# Shaping a minibinder for the ribonuclease P protein

Our target is the protein component of ribonuclease P from Oxalobacteraceae.

Target sequence: MPGEGSHDFARARRILKTDEFSSVFRLRPTQKSAHFVLYTRPSPLPHARLGIVAAKRFAPRAVTRNTIKRVTRELFRTNQIVAVDCIVRLARPVNTKAGPATNSALKRLLHAELSRLLGSQHPDAQRPRRPAPPAPVPTPPTP

Starting minibinder: SLEFYKEVMKENGLSDEQIDYIVNNYKAGKDADDIAEEFLEKFGNEESYIIAEIMLQLLEDEQQ

A model of the two together, with the target as the first chain:
């Protein structure tokens, strides 16, 4: 069996761990794709954290759910993401019961959609709400 | 911990009855997907169901 301690630090960290920073929040979608919804909030840590929600009603087969989780974790690890907690939720079925649990079409779908969702949290995509207003030009006092 | 998830569920509009249903079934060892499905059938509210689904899946992942 693999060494659990050394590999666990590379896994996505649980977002809602109360012993780090307990903060209650409202779940609001930040970004959507055809099959996924991304929810974010500021991270209580200086780095991003990941939670993945792939319910059986949208992906009944474990191979499909594990593929979704693996691709999401890989993209999360290899993309530059601001310090936000990310919940990636599967919100529509990605395949049918008649077809294979995983294939290249599914993997292409996952990479396209999840790269776009997680890419929305790249520092370059996180523009300031607005530029600081220009400093007012000092004007002489008028009467 | 389970107390944090209860607080998040409250903040997202679940009633005490809805939260108790989720918590009691989770403590009884029921599968998270089964609880969420039964929750939707029992309460019929899509918004609260999405919250329940998310909390149950995150709780289940925390057990690992």
């Amino acid at each position: 069996m693999p060494g659990e301690g050394s590999h666990d630090f590379a896994r996505a960290r649980r977002i809602l761990k109360t012993d780090e920073f307990s903060s209650v929040f409202r779940l609001r979608p930040t970004q959507k794709s055809a099959h996924f919804v991304l929810y974010t909030r500021p991270s209580p840590l200086p780095h991003a954290r990941l939670g993945i929600v792939a319910a059986k009603r949208f992906a009944p087969r474990a191979v499909t759910r594990n593929t979704i989780k693996r691709v999401t974790r890989e993209l999360f690890r290899t993309n530059q993401i601001v310090a936000v907690d990310c919940i990636v939720r599967l919100a529509r079925p990605v395949n049918t019961k008649a077809g294979p649990a995983t294939n290249s079409a599914l993997k292409r779908l996952l990479h396209a959609e999840l790269s776009r969702l997680l890419g929305s949290q790249h520092p370059d995509a996180q523009r300031p709400r607005r530029p600081a207003p220009p400093a007012p030009v000092p004007t002489p006092p008028t009467p | 911990s389970l107390e944090f998830y209860k607080e998040v569920m409250k903040e997202n509009g679940l009633s005490d009855e809805q939260i108790d249903y989720i918590v009691n079934n989770y403590k009884a060892g029921k599968d998270a997907d089964d609880i969420a499905e039964e929750f939707l059938e029992k309460f019929g509210n899509e918004e609260s169901y999405i919250i329940a689904e998310i909390m149950l899946q995150l709780l289940e992942d925390e057990q690992q």

Every structure and binding outcome here comes from computational prediction, and none is measured.

## Helix 1 and the target loop around F25

We begin with E11→F + I22→A. In the binder's helix 1, E11 rests on target V24 and forms a salt bridge with R26, while the binder's I22 has no steady contact. With this pair, the binder ends up binding better in the prediction, and we keep both changes. The new ring lies against target V24, F25 and R26. That broader packing probably outweighs the salt bridge, though we cannot separate it from the alanine's effect.

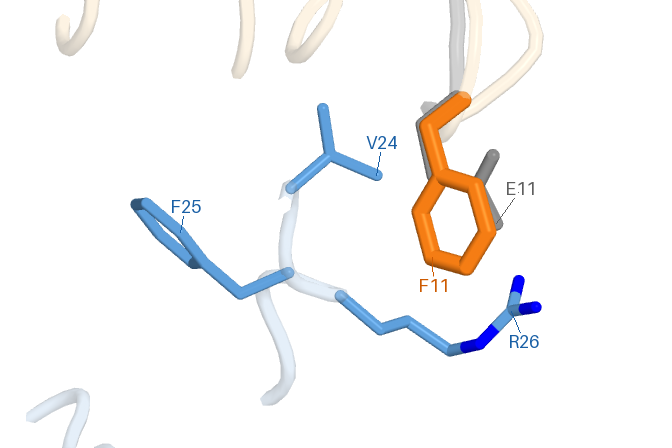
E11→F beside target V24, F25 and R26, with the old side chain gray, the new one orange and the target's residues blue. Dashes in these pictures mark polar contacts in a single prediction; the text follows the consensus of the predictions, so the two can differ.

Now consider F4→I + V8→F. F4 sits against target F21 and F25, and V8 against target V24 and F25. Following these changes, the binder is predicted to hold on less tightly. The isoleucine only grazes target L16, T18 and D19, the new ring reaches target L27 and R41, and binder N12 loses its hydrogen bond to the target's F25 backbone. Moving the bulk along the helix seems to spoil the fit.

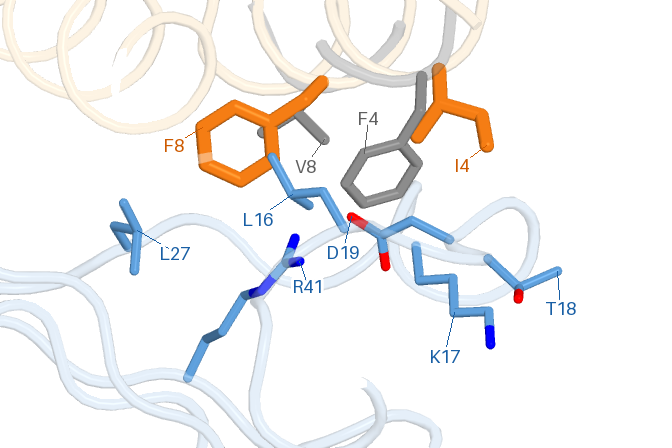
F4→I + V8→F near target L16, T18, D19, L27 and R41, with the old binder overlaid on the new pose.

S1→H + E62→W alters both ends of the binder. S1 has no regular partner, and E62 just brushes target R14, L16 and K17. When we examine predicted binding, the result is a large loss relative to the best design so far. The histidine skims target K17 and E20, and the tryptophan leans on K17 and hydrogen-bonds to its backbone. Binder D61 loses a backbone hydrogen bond to target R14, but that hardly explains so large a drop.

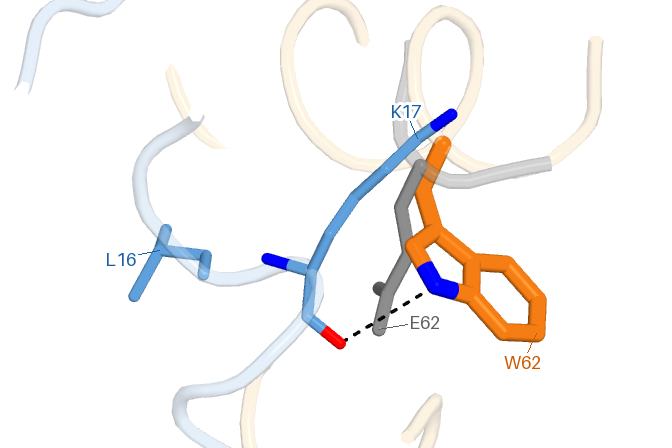
E62→W beside target L16 and K17.

Next comes F11→D + L58→E. F11 covers target V24, F25 and R26, and L58, in helix 4, touches target I87. Versus the best design so far, this one is predicted to bind far worse. It has no reliable placement on the target, so we cannot read its contacts. Putting acids at two hydrophobic contacts plausibly costs too much, since charged groups resist leaving water.

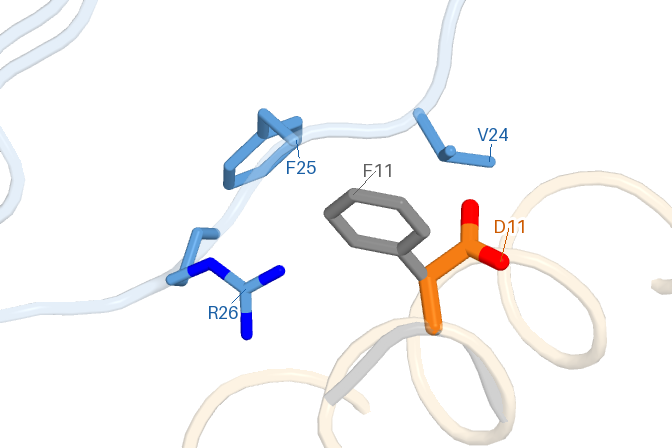
F11→D overlaid on the earlier design's pose, with target V24, F25 and R26.

## The contact face and the helices that support it

I35→V removes one carbon from a helix 3 residue that has no steady contact with the target. This seems to enhance predicted affinity, and we carry it forward. The valine makes no steady contact either, and binder E53 loses a salt bridge to target R89. The contacts don't explain the gain; perhaps the helices settle together differently.

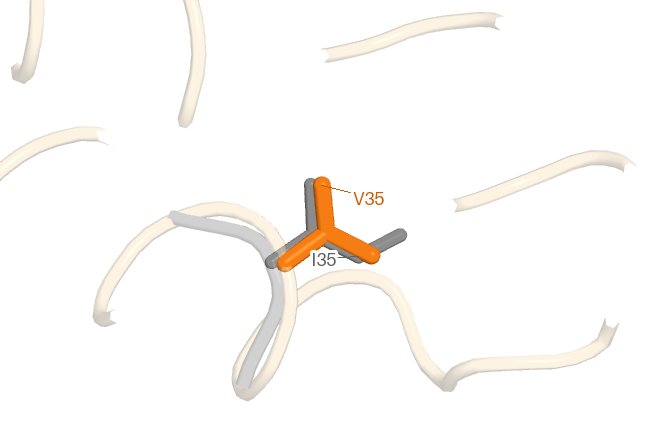
I35→V, with no target residue near enough to draw.

S48→L changes a helix 4 serine that also stays off the target. In the model, the variant looks like neither a better nor a worse binder, so the serine stays. The leucine finds no partner. Elsewhere, binder F4 and Y5 pick up target K17 while binder Y49 lets go of target R57, and such shifts may cancel.

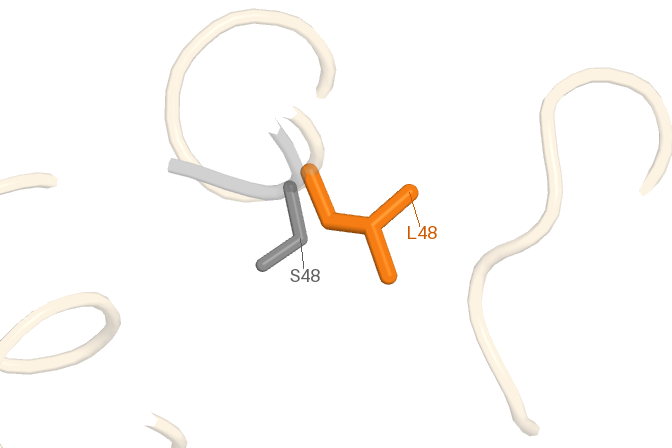
S48→L, with no target residue in drawing range.

Take F11→A + D31→S. F11 packs along target V24 to R26, with a backbone hydrogen bond to R26, and D31, in a binder loop, pairs with target K56. As for this design, it ends up binding far worse in the prediction. The alanine scarcely reaches R26, the serine holds nothing, and binder V8 slips off target V24. Both the lost packing and the lost charge pair could contribute.

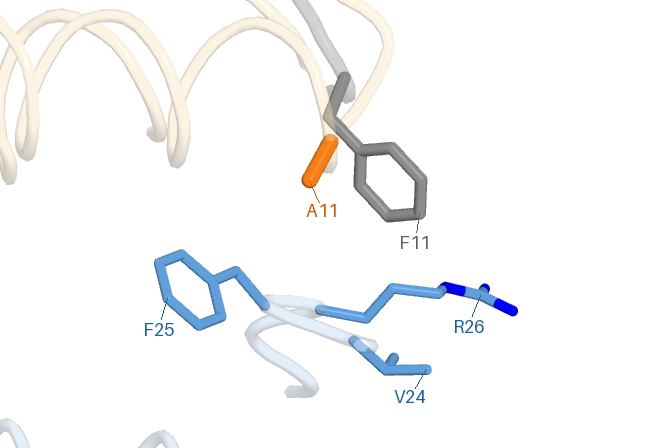
F11→A beside target V24, F25 and R26.

S48→L + E53→L puts two leucines into helix 4. S48 has no lasting contact, while binder E53 lies against the target's V53. Following these changes, the binder is expected to bind far less tightly, and no trustworthy pose emerges. Since S48→L alone is neutral, the trouble probably involves position 53 in this setting, though it may take both leucines to cause it.

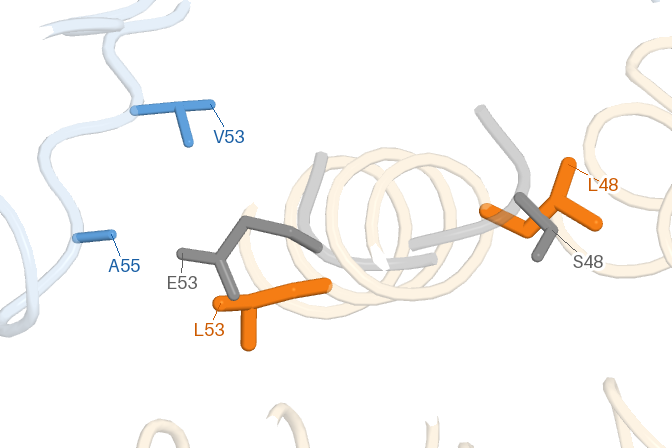
S48→L + E53→L overlaid on the earlier design's pose, with target V53 and A55.

G44→K adds a positive charge in a binder loop, where the glycine has no steady target contact. For predicted binding, the result is parity with the best design so far, and we keep the glycine. The lysine doesn't engage the target either, which probably explains the tolerance, although binder F4 loses touch with target F21.

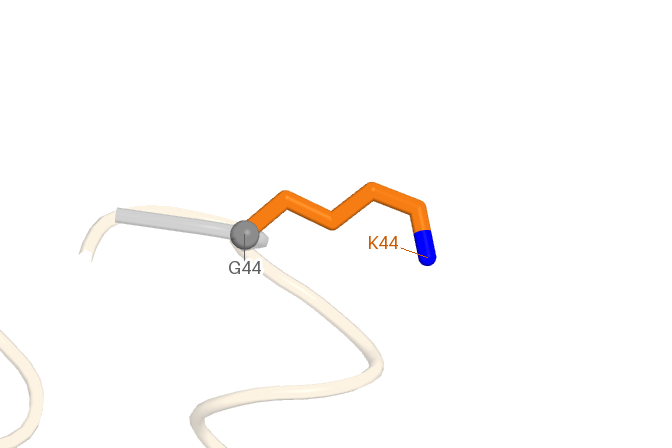
G44→K, with no target residue close enough to show.

N24→D adds a negative charge in helix 2, where the asparagine has no regular partner on the target. Versus the best design so far, it is predicted to bind equally well, and it is not retained. The aspartate stays out of contact. Binder E53 regains its salt bridge to target R89, apparently to little benefit.

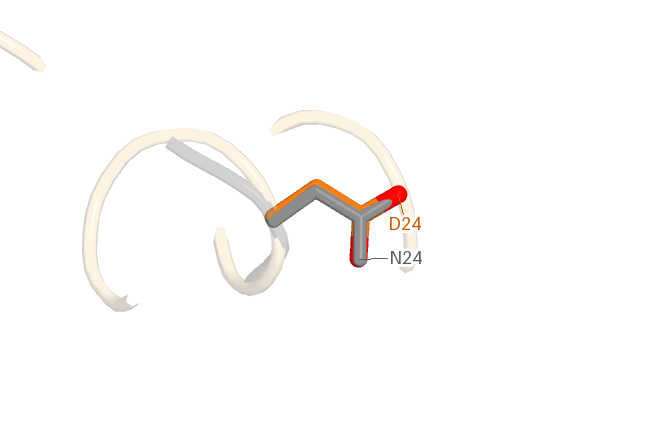
N24→D, with no target residue near enough to appear.

N24→D + E47→Q combines that change with the removal of a charge in helix 4. Neither original residue holds the target. The pair seems to leave computed affinity intact, so the best design so far stands. The bridge from binder E53 to target R89 appears again, and both new side chains remain off the interface, presumably why they matter little.

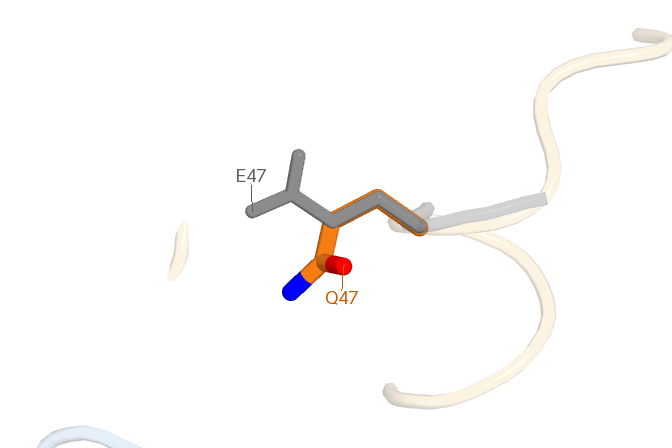
E47→Q, with no target residue close enough to draw.

Now take E53→I on its own, at the glutamate that rests on target V53. The variant looks like a far worse binder in the prediction, with no dependable pose to inspect. Isoleucine branches close to the backbone and may fit this helical site poorly, but we have no contacts to confirm that.

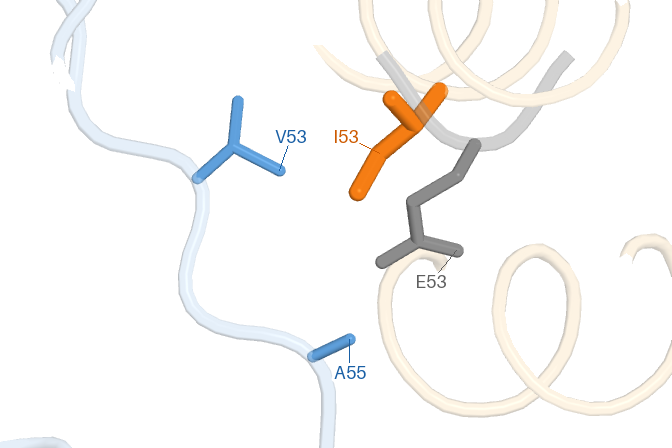
E53→I overlaid on the earlier design's pose, with target V53 and A55.

## The target surface from R14 to L27

F11→Q + I51→L replaces the ring on target V24, F25 and R26, along with the helix 4 isoleucine on target L27. With these changes, the binder ends up with far worse predicted binding. The leucine still meets L27, but the glutamine only skims target S22, S23 and V24, and binder V8 and N12 lose packing on that loop. This suggests a loosened helix 1, though the leucine may share the blame.

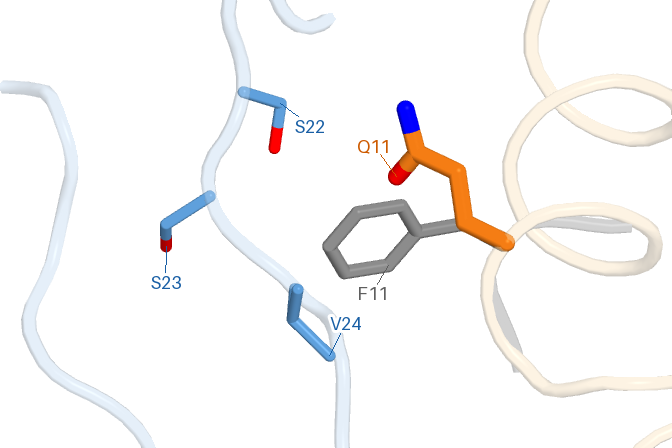
F11→Q near target S22, S23 and V24, with the old binder overlaid on the new pose.

In I51→L + D61→L, I51 again starts on target L27, while D61 touches target L16 and makes a backbone hydrogen bond to R14. Following these changes, the binder is predicted to bind far less tightly. L51 keeps its partner, but the pose shifts and L61 lands by target R49 and D85. Binder F11 loses its hydrogen bond to target R26, so the shift may weaken the hold on that loop.

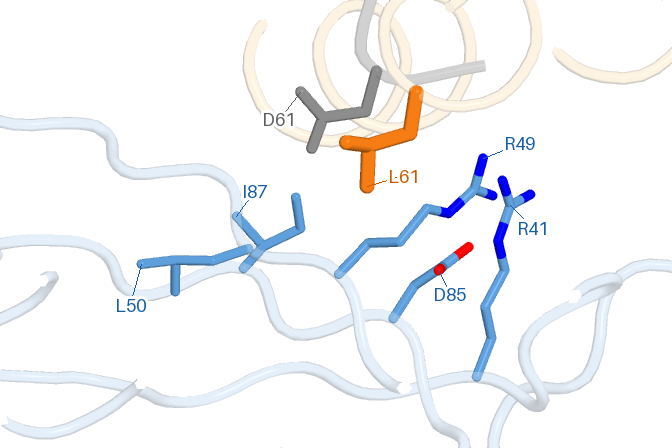
D61→L near target R41, R49, D85 and I87, with the old binder overlaid on the new pose.

Consider F4→R + V8→F. At this point F4 nestles among target F21, S23, V24 and F25, and V8 shares the latter two. Predicted binding shows a large loss relative to the best design so far. The arginine barely reaches target D19 and E20, the new ring meets target F21, L27 and R41, and the binder moves. Both designs with V8→F break N12's bond to the target's F25 backbone, suggesting crowding, but both also remove F4.

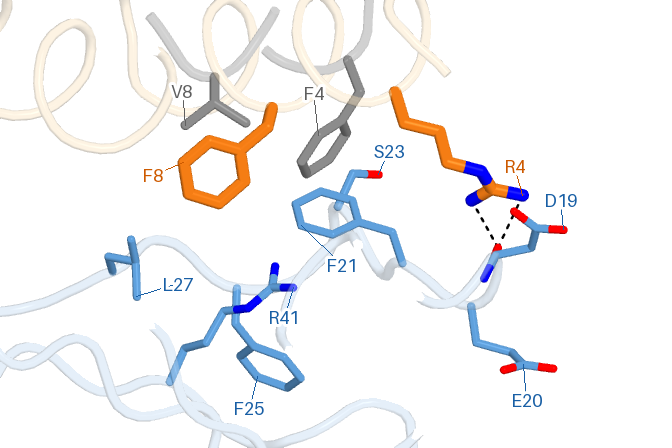
F4→R + V8→F among target D19, E20, F21, F25, L27 and R41.

F4→E + D61→E replaces that same F4 ring and lengthens the acid beside target R14 and L16. Versus the best design so far, it binds worse in the model. E61 forms a salt bridge with target R14, but E4 sits close to the negative target D19. Repulsion and lost aromatic packing probably outweigh the new bridge.

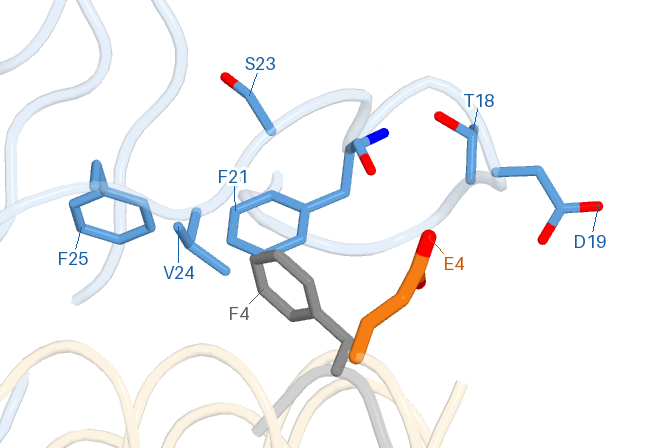
F4→E near target D19, F21, S23, V24 and F25.

Next is Y5→M + N12→I. Y5 only brushes target L16, whereas N12 hydrogen-bonds to the backbone of target F25 and L27 and rests on R26. The pair seems to diminish predicted affinity sharply, leaving no convincing pose. An isoleucine side chain cannot make those hydrogen bonds, which is the likelier cause, although neither change is tested alone.

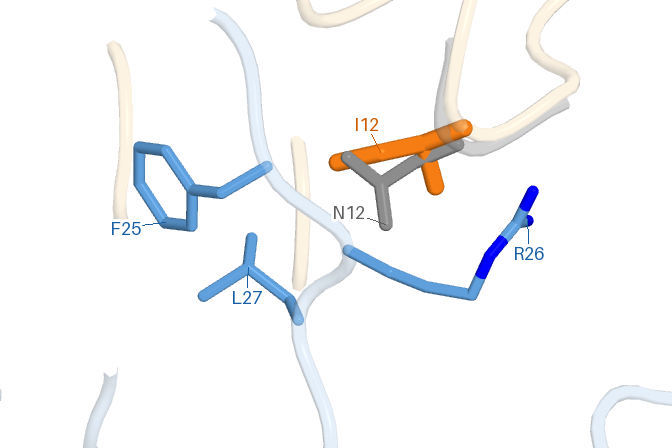
N12→I overlaid on the earlier design's pose, with target F25, R26 and L27.

## The patches at target V53 and V24

E7→K + E53→L replaces two binder acids: E7, in helix 1, grazes target V24, and E53 lies on target V53. In the prediction, this variant looks like a better binder than the best design so far, and we keep both changes. Each new residue has the same partner as before. Binder E37 gains a salt bridge to target R57 and binder F4 reaches target D19, while D61 loses its bond to target R14.

Leucine is a natural neighbor for valine, but remember that E53→L fares very badly alongside S48→L. Its effect apparently depends on the rest of the binder, and the credit here goes to the pair.

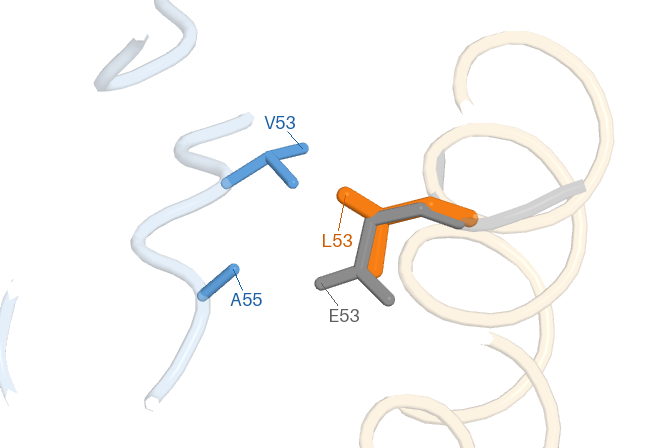
E53→L beside target V53 and A55.

Now F11→D comes alone, replacing the ring that spans target V24, F25 and R26. As for this change, the binder ends up binding worse in the prediction, so F11 stays. The aspartate touches target V24 and hydrogen-bonds to the F25 backbone, but packing on F25 and R26 is gone. A small polar contact apparently cannot replace the ring's broad surface.

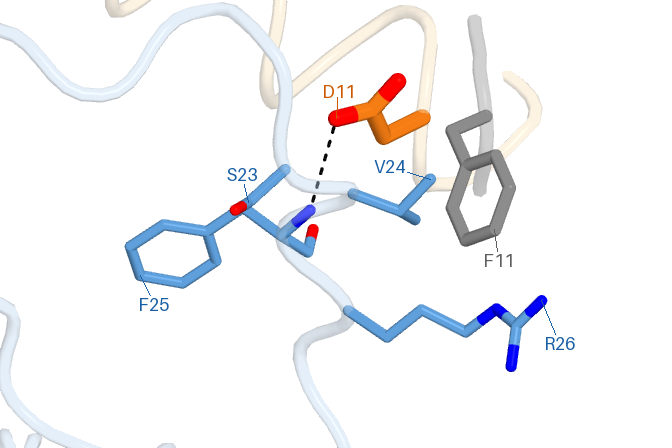
F11→D beside target S23, V24, F25 and R26.

## The whole interface

The best design overall carries E7→K + E11→F + I22→A + I35→V + E53→L. It is predicted to bind far better than the start, with a confidently modelled interface.

Final sequence: SLEFYKKVMKFNGLSDEQIDYAVNNYKAGKDADDVAEEFLEKFGNEESYIIALIMLQLLEDEQQ

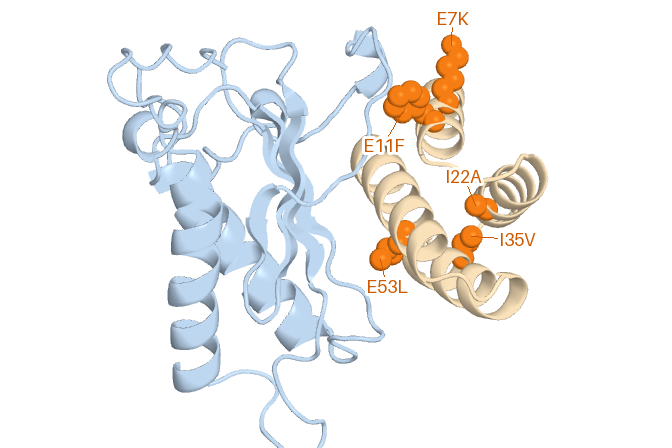
The final complex, with the target pale blue, the binder pale orange and the side chains that differ from the start as orange spheres.

So what does this target want? Along its V24 to L27 loop, the predictions favor aromatic rings at binder positions 4 and 11, a compact valine at 8, and an asparagine at 12 to hydrogen-bond with the backbone. Every design that gives up one of these is predicted to bind worse, although only position 11 is tested alone.

On helix 4, they favor a hydrophobic face. Binder I51, I54 and M55 gather around target L27, with I54 also reaching target Y39, I87 and R89. Leucine at 53 suits target V53 when paired with K7. Around helix 3, the favored design offers acids to a basic loop: binder D31 and D34 pair with target K56, and binder E37 with target R57. Valine at 35 helps without any steady contact.

The predictions argue against small or polar replacements for the two rings, an acid facing target D19, isoleucine at 53, and leucines at 48 and 53 together. Paired changes also cast doubt on bulk at 8, leucine at 51 and charge at 58. Above all, they favor keeping the binder's rings and N12 seated on the target loop, since an extra salt bridge elsewhere does not make up for disturbing them.